Biochemist: The target is a liver-like fatty acid-binding protein from Asteroidea.

Target sequence: MAQFNGKYKLDPDNSQNLEEFMKALGVSEEMRKIGSSVVPEVTIETADGKHFKMTTVTTYTTVVVEFNLGEEQEITTADGRKTKNVYTLDGTTLKHVETPADGNGPTATYNRTLNAAGDIEMVMTTGSVVAKRLYKKL

Starting minibinder sequence: MSPEEKEKFTKAAFAFLLREMFGGPAFPPGVRLEHNEDRPGNSQEDLFALAIEIFRAMTPEQRERFLKFLQ

Predicted complex (target, then binder):
Amino acid sequence: MAQFNGKYKLDPDNSQNLEEFMKALGVSEEMRKIGSSVVPEVTIETADGKHFKMTTVTTYTTVVVEFNLGEEQEITTADGRKTKNVYTLDGTTLKHVETPADGNGPTATYNRTLNAAGDIEMVMTTGSVVAKRLYKKL
Amino acid sequence: MSPEEKEKFTKAAFAFLLREMFGGPAFPPGVRLEHNEDRPGNSQEDLFALAIEIFRAMTPEQRERFLKFLQ
Repeated sequence: MAQFNGKYKLDPDNSQNLEEFMKALGVSEEMRKIGSSVVPEVTIETADGKHFKMTTVTTYTTVVVEFNLGEEQEITTADGRKTKNVYTLDGTTLKHVETPADGNGPTATYNRTLNAAGDIEMVMTTGSVVAKRLYKKL
Repeated sequence: MSPEEKEKFTKAAFAFLLREMFGGPAFPPGVRLEHNEDRPGNSQEDLFALAIEIFRAMTPEQRERFLKFLQ
């Protein structure tokens, strides 16, 4: 229930197939270069195992997002796209499915699984493209 | 641009970068985003300059949607 609670740091040297995933999402080479210098730290907090707070800290910004498991949230992205977002818990995996609200564009999933070391292995999918990233527990 | 417009542009640009690169949540109304201005090299003008770089790295379609969203 509180199994994800903690602080994690992205391991920038432990990614799989990230380039193909980013290309599938339409992320430019220039954007990928800018993003490569950003190493987020994420704090995950829940008191009741249903309401979650994720705080993402980078060199430049701190962003706080909250969600409730099983509840669909409609969110407008920074570039004006409306998306539907659902978070669920399946064992040691926190699943996040993001769909375009208007049916235009790809579905994306961002699934976070705790491994034996207590790190988070994130599996990101869109279409047939699968990428993986590692967030090391601090 | 007014200081308010620069701040709005800058916050949106960083939200866009974080979403595109890290699969984090979208930038919804009510999401708290704060700049870490206390750190060296993170003045408001420095962050705005980087926001311009982020914007320039968008595709033309992304830029068009981004600007419409800010209106």

Structural biologist: The structures and binding effects are all computed, not measured.

Biochemist: For the first round, is binder mutation R65E affinity-enhancing, affinity-reducing or neutral?

Structural biologist: Affinity-reducing, by prediction. R65, in the binder's third helix, forms a salt bridge with target D79 and lies against target R81 despite their like charges. The variant cannot be placed reliably, but glutamate would plausibly turn the attraction to D79 into repulsion. The starting design remains the incumbent.

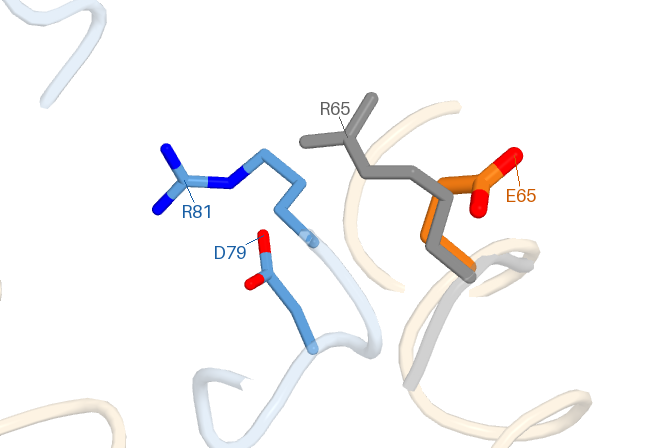
R65E laid onto the earlier design's pose, with the old side chain gray, the new one orange, and target D79 and R81 blue. Throughout, dashed lines are the polar contacts of just the one model drawn; the description keeps to bonds found in a majority of the models.

Biochemist: Does F69L make a better, worse or equivalent binder?

Structural biologist: Equivalent in the model, so it isn't kept. F69, also in the third helix, rests on target T76, A78 and G80. Leucine gives up T76, and binder R65 stops packing against target R81. The smaller hydrophobic side chain seems to cover enough of this patch.

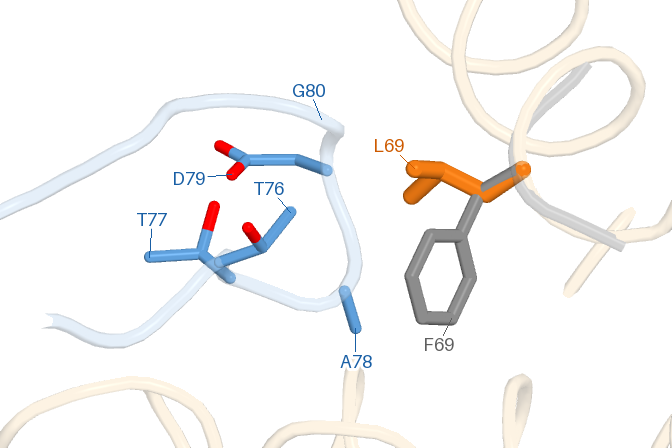
F69L beside target residues T76 through G80.

Biochemist: Would L33I disrupt binding?

Structural biologist: No, predicted binding looks undisturbed. L33, on the binder's strand, touches target T61 and V63. Isoleucine holds only V63, and binder F69 loses target G80. Those losses appear tolerable, but with no gain the incumbent stays.

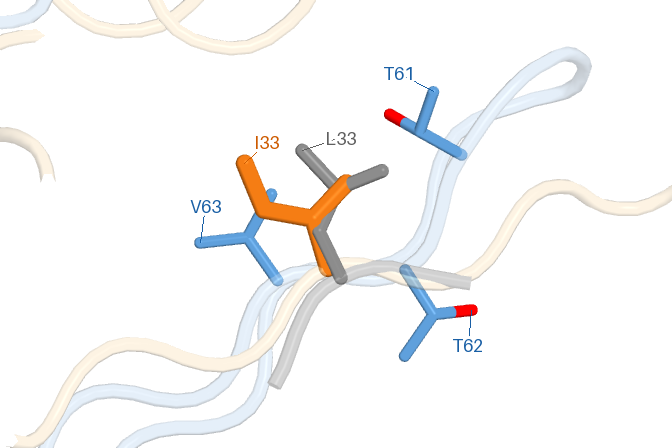
L33I beside target T61, T62 and V63.

Biochemist: How would you classify F66N?

Structural biologist: As affinity-reducing in the prediction, so it is dropped. F66, in the third helix, only grazes target A78 and D79, and the variant has no dependable bound structure. So little contact doesn't explain the loss. Perhaps the ring supports the binder's own fold in a way that small, polar asparagine cannot.

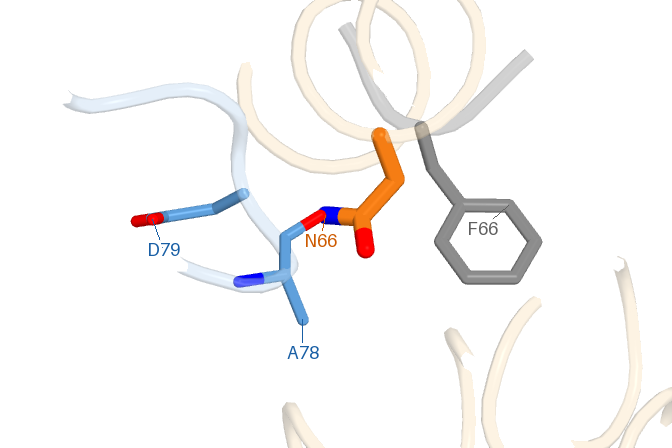
F66N near target A78 and D79.

Biochemist: Evaluate R19P: better, worse or equivalent?

Structural biologist: A worse binder, as computed. R19, in the first helix, lies against target T77 and makes a salt bridge with target E98, though the target's positive R81 is close. Where the variant sits is uncertain. Proline removes the charge and lacks the backbone hydrogen a helix uses for bonding, and either could hurt. Arginine stays.

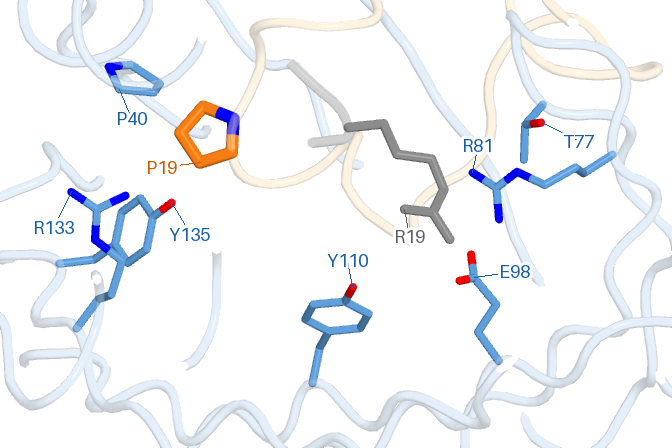
R19P laid onto the earlier design's pose, among target residues including T77, R81 and E98.

Biochemist: Would M21F disrupt binding?

Structural biologist: No, binding is expected to hold steady. M21, in the first helix, contacts target R32 and G35, and its backbone hydrogen-bonds to target R133. Phenylalanine keeps all that and adds target M22, V27 and M31, while binder F22 loses its packing against R133. The gains and the loss may offset each other, and methionine is retained.

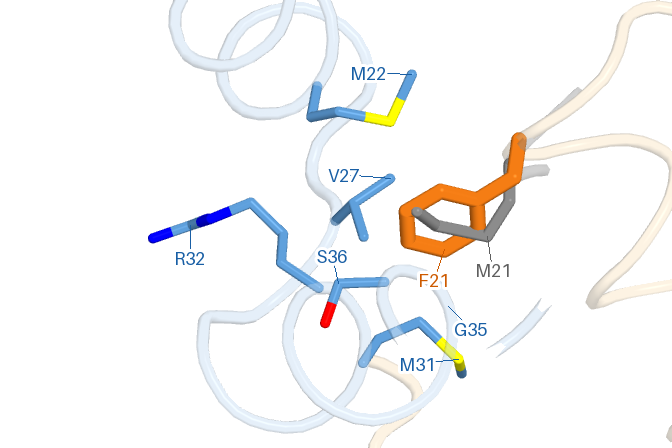
M21F among target M22, V27, M31, R32 and G35.

Biochemist: Is P28G enhancing, reducing or neutral?

Structural biologist: Affinity-enhancing, the model predicts. This loop proline only skims target I75 and T76, and glycine just skims I75, but its neighbours shift. Binder P25 takes over target I75 from binder A26, which gains target A78, and the backbone of binder P29 hydrogen-bonds to target Q73. Binder R65 loses its packing on target R81. Glycine's flexibility probably lets the loop settle along the target strand. This variant becomes the incumbent.

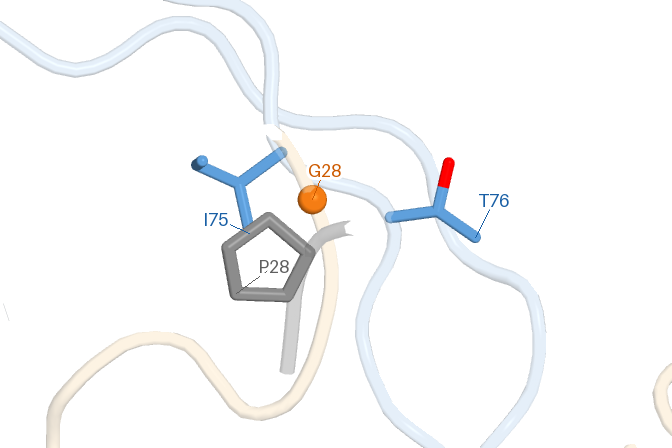
P28G near target I75 and T76.

Biochemist: Is R39N better, worse or equivalent against that incumbent?

Structural biologist: Equivalent, by prediction, and not adopted. R39, in a binder loop, touches target T59 and hydrogen-bonds to the backbone of target T58. Asparagine bonds to the T59 backbone instead, apparently an adequate exchange. Binder R19 loses target T77, and the bond from binder P29 to target Q73 goes too, suggesting that bond alone doesn't explain the previous round.

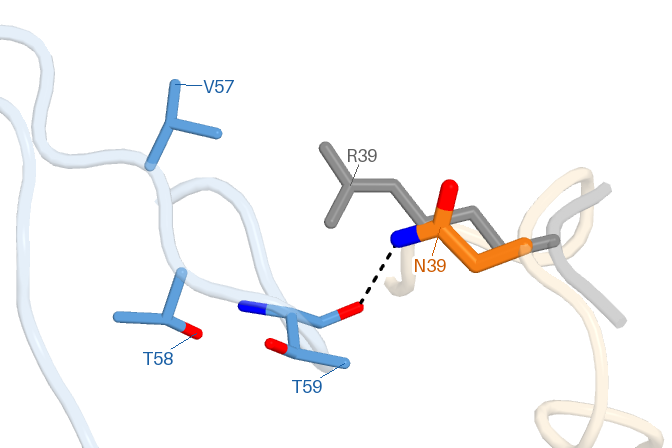
R39N beside target V57, T58 and T59.

Biochemist: Would H35L disrupt binding?

Structural biologist: No, it greatly enhances predicted binding and joins the incumbent. Histidine and leucine at this strand position both merely brush target Y60 and T61, so the contacts don't account for the gain. Leucine might stabilize the binder's strand or suit its hydrophobic surroundings better, but that is conjecture.

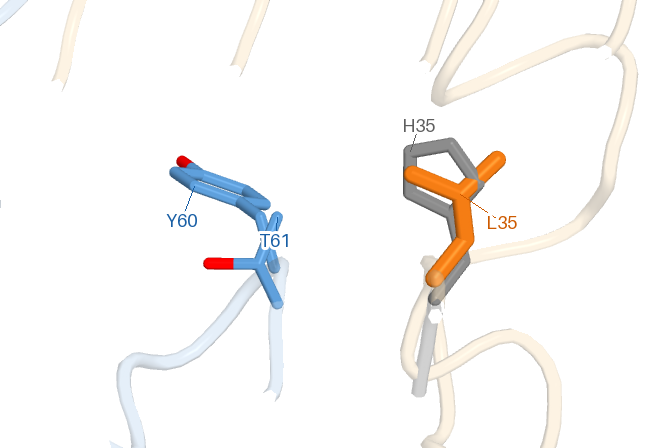
H35L near target Y60 and T61.

Biochemist: How does L17F classify?

Structural biologist: Neutral for computed affinity. L17, in the first helix, meets M31 and I34 on a target helix. Phenylalanine extends to target G35 and V38 as well, and binder M21 picks up target M31. Leucine seems to supply enough hydrophobic contact already, and it stays.

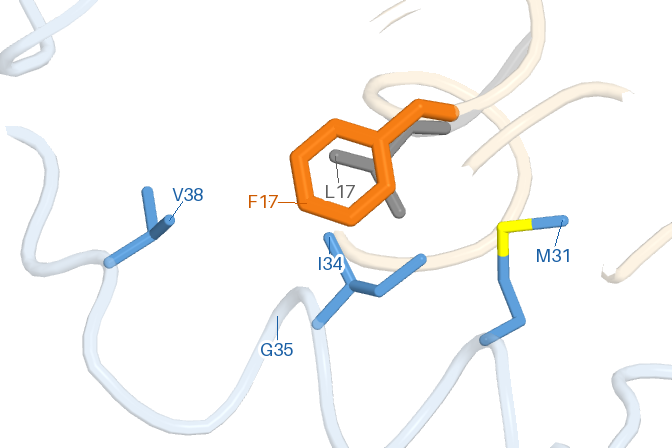
L17F against target M31, I34, G35 and V38.

Biochemist: Evaluate F16I+L35I: better, worse or equivalent?

Structural biologist: Worse in the model, so neither is kept. F16, in the first helix, spans target M31, A78 and D79, and isoleucine loses M31. Binder position 35 remains marginal to the interface. Elsewhere, binder F27 loses its backbone hydrogen bond with target T76, and binder R65 its packing on target D79, although binder E20 gains target M31 and binder Q62 gains target D79. Losing the ring may matter, but this round cannot separate the mutations.

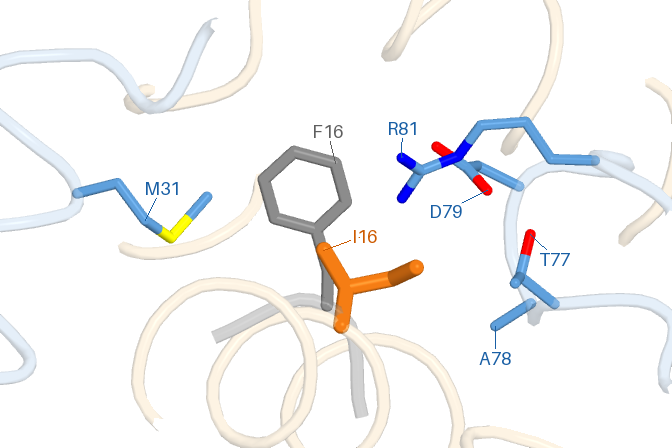
F16I among target M31, T77, A78, D79 and R81.

Biochemist: Would G23K+G24V disrupt binding?

Structural biologist: No, the pair is predicted to enhance it greatly, and both enter the incumbent. These loop glycines hardly reach the target, with G23 near target Y110 and G24 near target H96, E98 and Y110. Lysine now lies against Y110, and valine against target T56 and V63. Binder F66 and F69 gain target A78 and D79, respectively, while binder E20 and M21 lose target V27 and M22. The new side chains probably fill space that glycine leaves empty, though neither can take the credit alone.

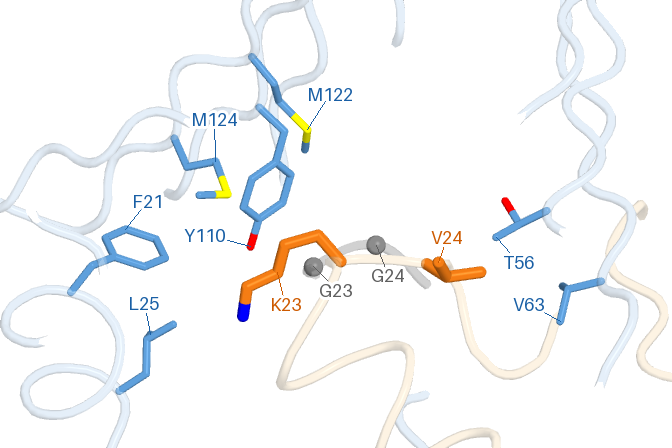
G23K+G24V among target residues including T56, V63 and Y110.

Biochemist: Is F16Y+F22Y enhancing, reducing or neutral?

Structural biologist: Neutral, as modelled. Binder Y16 preserves the contacts with target M31, A78 and D79. Further along the first helix, Y22 keeps target L10, P40 and R133, trades packing on target V38 for G35, and hydrogen-bonds to the backbones of both. Burying a hydroxyl costs it its bonds to water, which may cancel the benefit. Both phenylalanines stay.

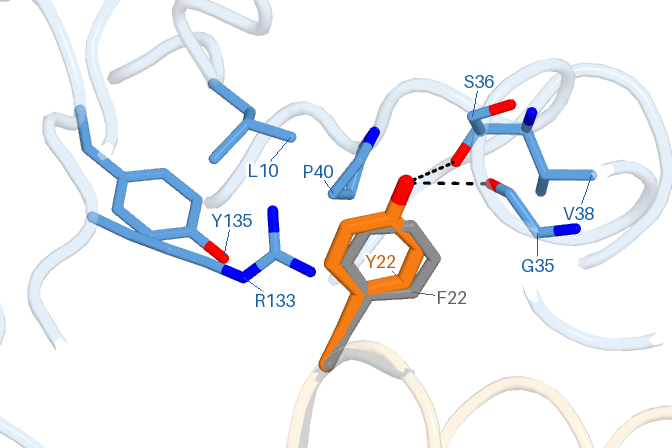
F22Y among target L10, G35, V38, P40 and R133.

Biochemist: Does E53A+T59I give a better, worse or equivalent binder?

Structural biologist: An equivalent one, by prediction, leaving the incumbent unchanged. Position 53, in the binder's second helix, scarcely meets target I34 with either side chain. In the following loop, T59 brushes target G26, and isoleucine also brushes target S28. Both positions look too peripheral for these changes to matter.

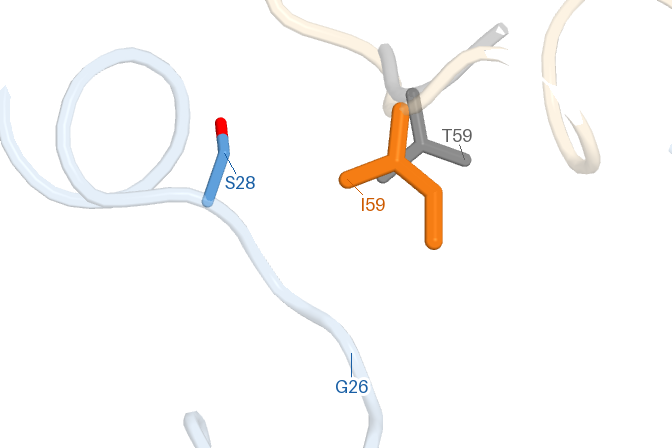
T59I near target G26 and S28.

Biochemist: Would A57S disrupt binding?

Structural biologist: No, modelled binding is about the same. A57, in the second helix, sits against target E30 and M31 and hydrogen-bonds through its backbone to target S28. Serine does likewise, presumably because it is also small and the bond needs no side chain. Binder I54 loses target M31. Alanine is retained.

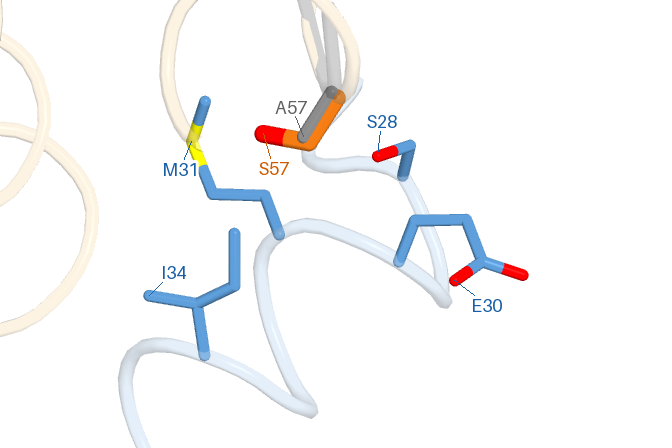
A57S beside target S28, E30, M31 and I34.

Biochemist: How would you classify F16V?

Structural biologist: Affinity-reducing, the model says, so it is set aside. Valine holds target A78 but loses M31 and D79. Binder F66 also loses A78, although binder E20 regains target V27. Taken with the isoleucine and tyrosine variants, this suggests that an aromatic ring bridges the target's helix and loop where shorter, branched side chains cannot.

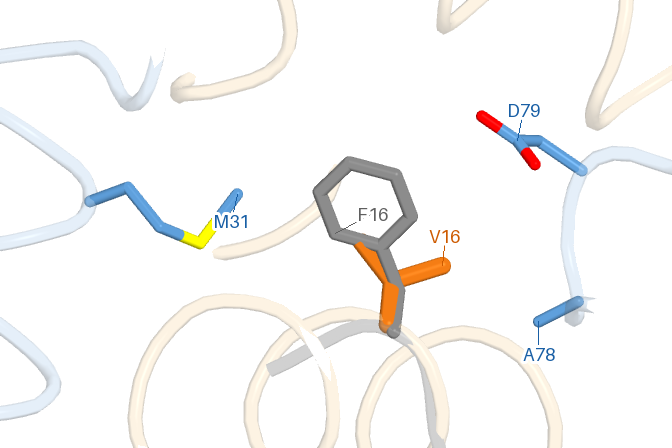
F16V near target M31, A78 and D79.

Biochemist: Evaluate R19M+L35V: better, worse or equivalent?

Structural biologist: A worse binder is predicted, and neither is carried forward. Methionine still touches target T77 but cannot form the salt bridge to target E98. The bridge from binder E20 to target R81 disappears too. Valine, like leucine, only skirts target Y60 and T61. Lost charge pairing is a likely cause, but L35V could contribute, since that position has already mattered without much contact.

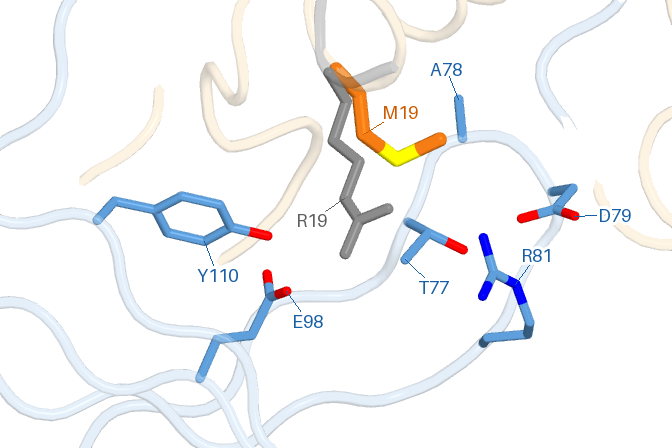
R19M among target residues including T77, R81 and E98.

Biochemist: Would L35F disrupt binding?

Structural biologist: No, it looks undisturbed in the prediction. Phenylalanine makes fuller contact with target T61, and binder L33 reaches T61 as well. The position seems to accept a larger hydrophobic residue without profiting from it, so leucine stays.

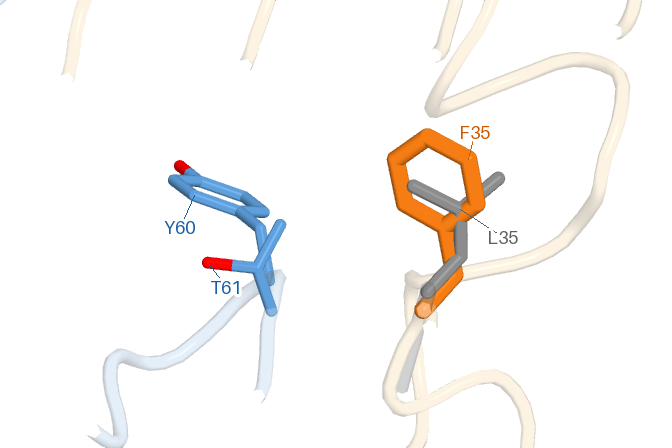
L35F beside target Y60 and T61.

Biochemist: Is E20G enhancing, reducing or neutral?

Structural biologist: It is expected to reduce affinity. E20, in the first helix, forms a salt bridge with target R81, whereas glycine makes only glancing contact with target M22 and V27. The missing charge pair probably hurts, and glycine may also loosen the helix. The incumbent stands.

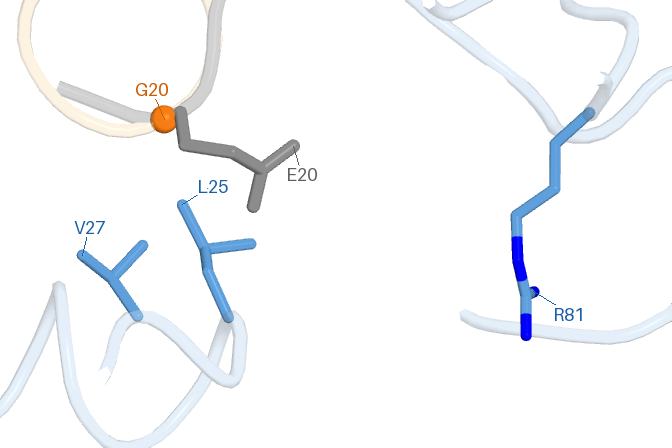
E20G near target L25, V27 and R81.

Biochemist: Which design comes out best overall?

Structural biologist: The one carrying G23K+G24V+P28G+H35L. It is predicted to bind far better than the start, and its interface is modelled with confidence.

Its sequence is: MSPEEKEKFTKAAFAFLLREMFKVPAFGPGVRLELNEDRPGNSQEDLFALAIEIFRAMTPEQRERFLKFLQ

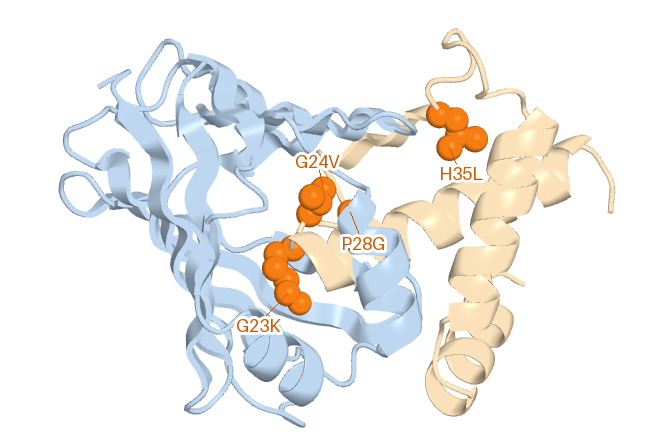
The whole final complex, with the target pale blue, the binder pale orange, and side chains that differ from the start as orange spheres.

Biochemist: So what does this target want from a binder?

Structural biologist: The predictions favor matched charges: binder R19 with target E98, binder E20 with target R81, and binder R65 with target D79. They also favor an aromatic ring at binder position 16, spanning target M31, A78 and D79. Hydrophobic or aromatic residues at binder positions 17, 21 and 22 supply further packing, though enlarging them brings no gain.

In the binder's loop, they favor K23 and V24 together, reaching target Y110, T56 and V63, and a flexible glycine at 28. The binder's strand pairs its backbone with target T62 and V64, and its position 35 does best with leucine or phenylalanine, for reasons the contacts leave open. Binder F14, L47 and L50 gather around target Y60, but no round tests them.

The predictions argue against reversing the charge at binder position 65, putting proline at 19 or glycine at 20, shrinking the ring at 16 to a branched side chain, or replacing F66 with asparagine. Extra contact alone is a poor guide, since several mutations add it without improving predicted binding, while positions that hardly meet the target can matter a great deal.